Q: The target is the DOMON domain of human putative DBH-like monooxygenase protein 2: NVIFLRWDFDLEAEIISFELQVRTAGWVGFGVTNRYTNVGSDLVVGGVLPNGNVYFSDQHLVEEDTLKEDGSQDAELLGLTEDAVYTTMHFSRPFRSCDPHDLDITSNTVRVLAAYG

The starting minibinder is: MKKYFVSFDILIELDEKKGKKPPLVKVKPEENSLLVIALYSKGIIIVSADEGFTKEEIEEFIEEFKELIQ

Where do they meet?

A: Binder strand 1 pairs with the target's V110 to Y116 stretch, while strand 4 and its flanking loops follow target N1 to W7. Every structure and outcome here is computed, with nothing measured in an assay.

Q: Is the binder variant L14->D + S41->P affinity-enhancing, affinity-reducing or neutral?

A: Affinity-reducing, by prediction. Binder L14, in a loop, rests against target F9, F95 and T106, while binder S41 grazes target W7. A charged aspartate probably suits that aromatic patch poorly, but the variant cannot be placed reliably, and either mutation could be responsible.

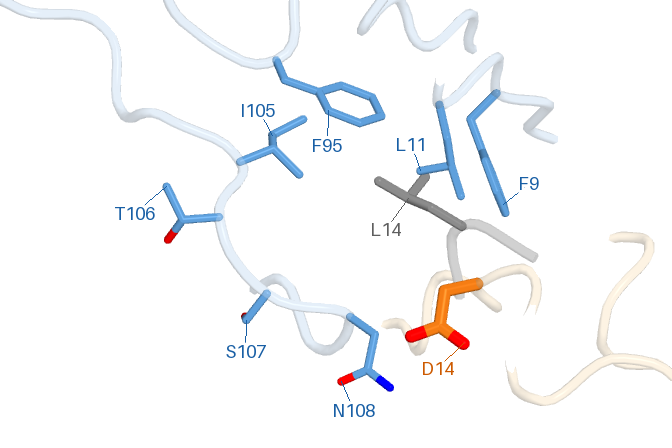
L14->D near target F9, F95 and T106, with the old side chain gray, the new one orange and target residues blue. Here and below, any dashes link polar atoms that lie close in one sampled model; a bond that most other predictions lack is treated as absent in the text.

Q: What does K21->G + P22->Y do to binding?

A: It weakens predicted binding. Both strand 2 positions go from no stable contact to brushing target W7, while binder K42 loses its backbone hydrogen bond to that residue, possibly a poor exchange.

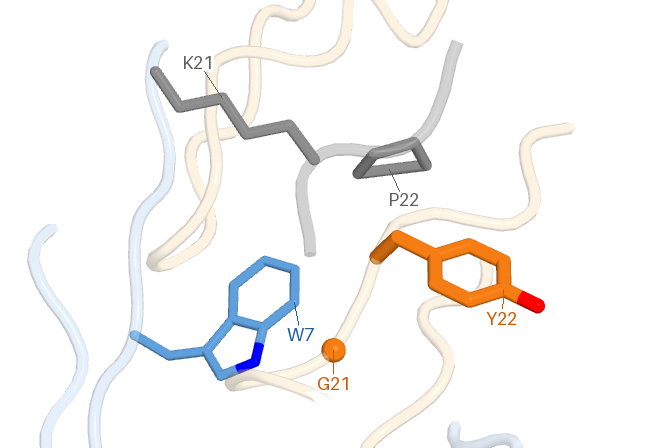
K21->G + P22->Y beside target W7, with the old binder overlaid on the new pose.

Q: Assume D9->F + D15->F is introduced. Is binding predicted to drop?

A: Yes, it is predicted to drop. In strand 1, binder F9 lies against target T109 and R111 but gives up aspartate's salt bridges to R35 and R111. Binder loop position 15 gains packing on target F9, apparently too little to compensate.

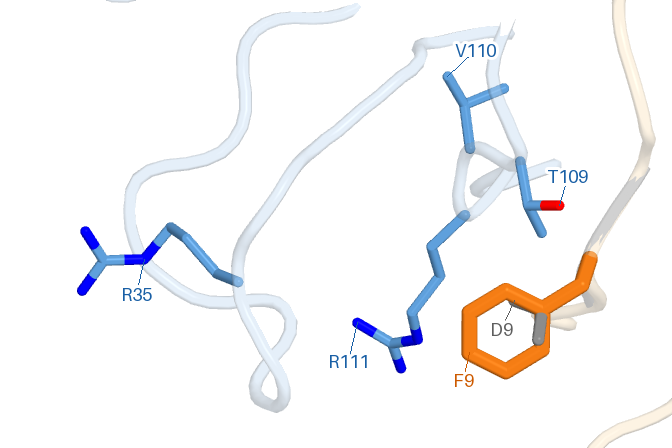
D9->F with target R35, T109 and R111.

Q: Should K42->Y + L68->Q go into affinity maturation?

A: Probably not; predicted binding seems to suffer. Binder loop position 42 keeps its contacts with target W7 and F9 but loses the salt bridge to D8. That may outweigh the new hydrogen bond from binder helix residue Q68 to target Q21.

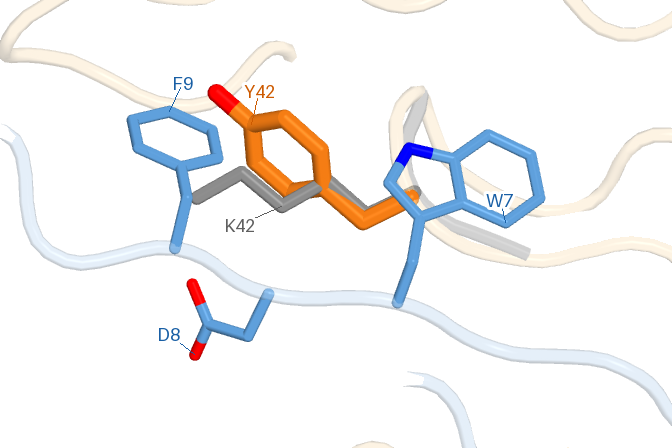
K42->Y beside target W7, D8 and F9.

Q: How would you classify V36->A + Y40->D?

A: Neutral, as modelled. Neither strand 3 position holds a steady target contact before or after. The starting sequence remains the best design so far.

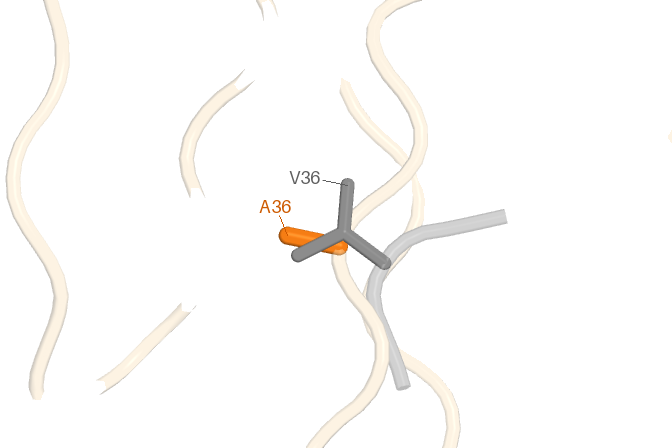
V36->A, with no target residue close enough to draw.

Q: What does K21->G + P23->A + V27->I do?

A: It slightly strengthens predicted binding and becomes the best design so far. These strand 2 positions start without stable contacts. Now binder A23 forms a backbone hydrogen bond with target L5, plausibly because alanine has the amide hydrogen that proline lacks. Binder I27 pairs with target N1 and packs against N1, I3 and Y116. Binder G21 skims target W7, which loses its backbone bond to binder K42. No mutation can be credited alone.

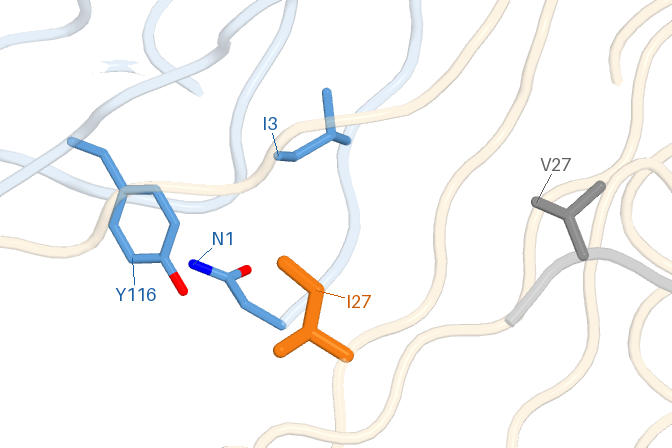
V27->I with target N1, I3 and Y116, the old binder overlaid on the new pose.

Q: If Y4->M + F8->V + G21->L is added, should binding drop?

A: Yes, a drop is predicted. Binder M4 preserves the contacts with target Y116, and binder L21 gains packing on target W7. Binder V8 keeps its backbone bond but loses phenylalanine's packing against target L5 and V112, so its shorter reach is a likely cause.

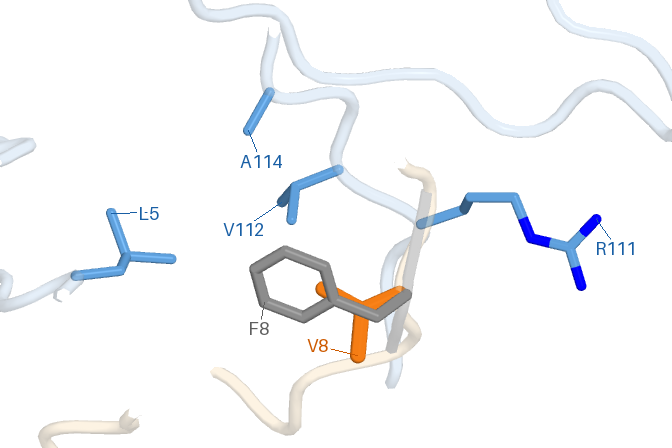
F8->V near target L5, V112 and A114.

Q: Is P22->Y + S48->T worth carrying forward?

A: Yes; it boosts predicted binding and becomes the best design so far. Binder position 22 lies against target F4 and R6 either way, and position 48 has no lasting contact, so their contacts don't explain the gain. Elsewhere, binder S7 gains a hydrogen bond to target R111. Since P22->Y also appears in an earlier, unfavorable variant, its value may depend on strand 2 already being engaged.

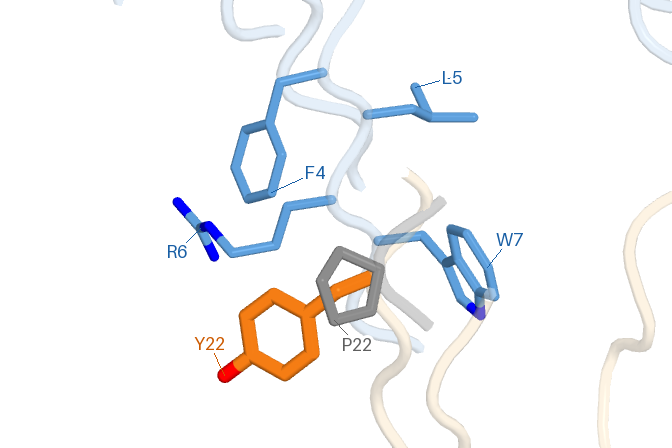
P22->Y beside target F4 and R6.

Q: Is K26->R + E51->P + F53->Y enhancing, reducing or neutral?

A: Neutral, by prediction, so it is left out. Binder position 26 goes from grazing target N1 to grazing N1 and V2. Binder loop positions 51 and 53 have no steady contact either way.

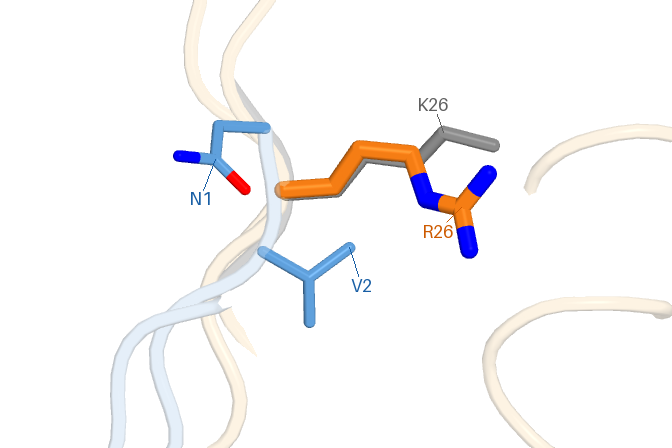
K26->R near target N1 and V2.

Q: How does I37->L + S41->P affect binding?

A: It weakens modelled binding. Neither position engages the target before or after, although binder K18 loses its salt bridge to target D10. Both variants containing S41->P fare worse, hinting that proline strains this loop, but neither isolates it.

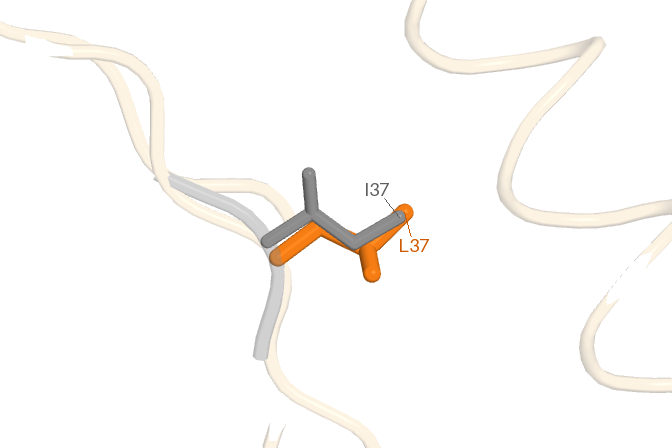
I37->L, with no target residue within drawing range.

Q: Suppose Y4->F + K20->D + N32->D goes in. Does binding fall?

A: No, it is predicted to stay level, and the variant is set aside. Binder F4 holds target Y116 as tyrosine does, suggesting the hydroxyl is dispensable. Binder position 20 still touches target D8 despite the charge reversal, and binder position 32 stays off the interface.

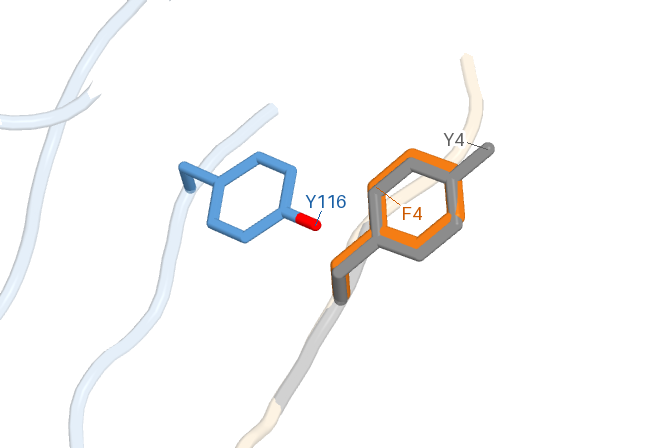
Y4->F beside target Y116.

Q: Does L14->S + K18->F belong in the maturation round?

A: No; it is expected to undermine binding. Binder S14 retains target L11 but loses leucine's contacts with F95, S107 and N108. Binder F18 forfeits lysine's salt bridge to target D10, and neighboring backbone bonds to target F9 and L11 vanish. Lost bulk and lost charge may both matter.

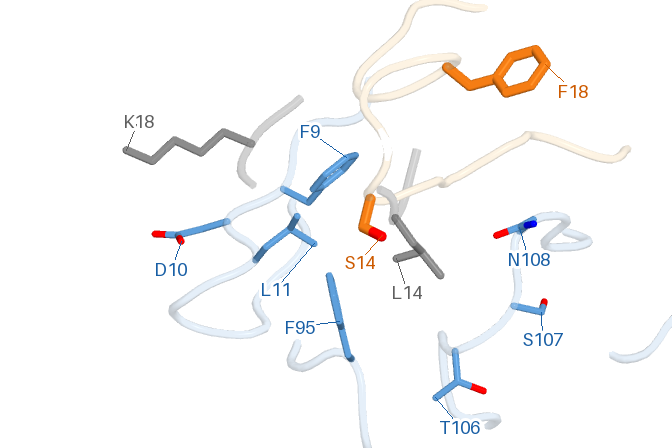
L14->S + K18->F with target D10, L11, F95, S107 and N108.

Q: Which class does L24->F + K26->R fall into?

A: Predicted neutral, so it is not kept. Binder L24 touches target V2 and F4, whereas phenylalanine holds only the latter, so the larger ring seems to add little. Binder position 26 still just brushes target N1.

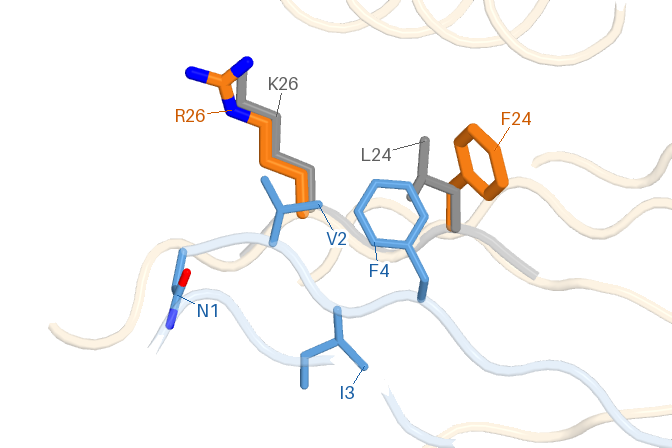
L24->F + K26->R near target N1, V2 and F4.

Q: What happens to binding with N32->G + L39->E?

A: It strengthens slightly in the prediction, making this the best design so far. Neither strand 3 position has a stable target contact before or after. Binder V6 regains packing on target I3, but the contacts offer no direct explanation.

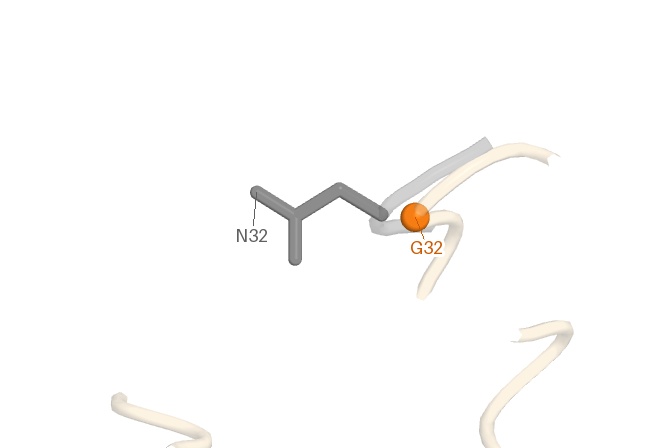
N32->G, with no target residue near enough to show.

Q: Assume K17->Y + A23->I is introduced. Is a drop expected?

A: No, binding is predicted to hold level, and the variant is not adopted. Binder positions 17 and 23 keep their backbone bonds to target L11 and L5, which either side chain can support. Isoleucine still touches target W7 and adds packing on L5, without evident benefit.

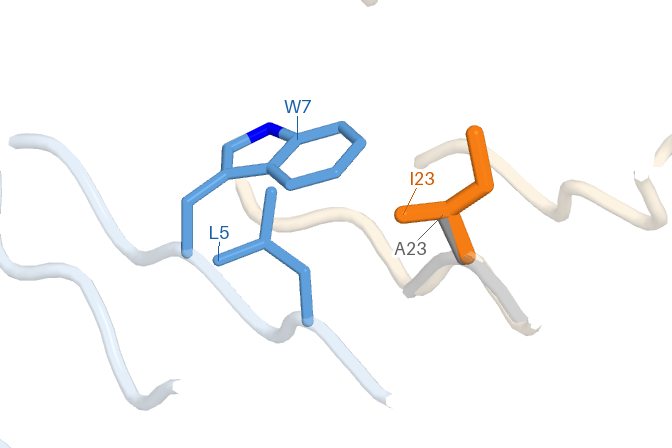
A23->I beside target L5 and W7.

Q: Which design is best overall?

A: The one carrying K21->G + P22->Y + P23->A + V27->I + N32->G + L39->E + S48->T: MKKYFVSFDILIELDEKKGKGYALVKIKPEEGSLLVIAEYSKGIIIVTADEGFTKEEIEEFIEEFKELIQ

Its predicted binding is far better than the start's, with moderate confidence in the interface. Strand 2 now pairs with the target's N-terminal strand in place of strand 4.

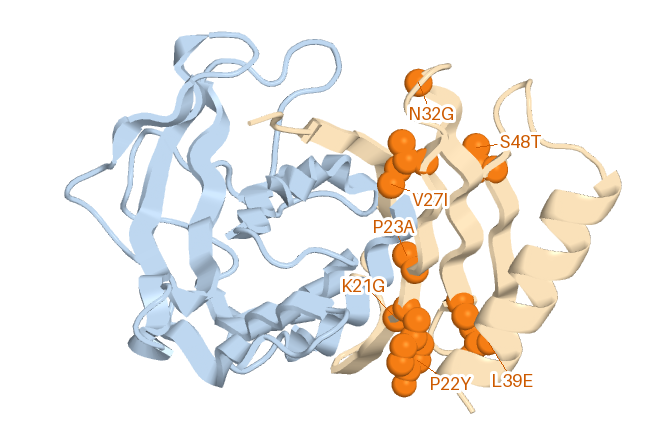
The final complex, with the target pale blue, the binder pale orange and side chains that differ from the start as orange spheres.

Q: What does this target want from a binder?

A: The predictions favor backbone pairing along both target stretches, N1 to L11 and N108 to Y116. On binder strand 1 and its following loop, they favor hydrophobic bulk at F5, F8, I10, I12 and L14, with acidic D9 facing target R111. Either tyrosine or phenylalanine serves at binder position 4.

On binder strand 2, they favor basic K18 opposite target D10, aromatic Y22 over target F4 and R6, a free backbone amide at position 23, and hydrophobic I27 beside target I3.

They argue against shrinking binder F8, making L14 polar, removing the charges at 9 or 18, and putting proline at 41. Because every variant combines mutations, these preferences remain inferences.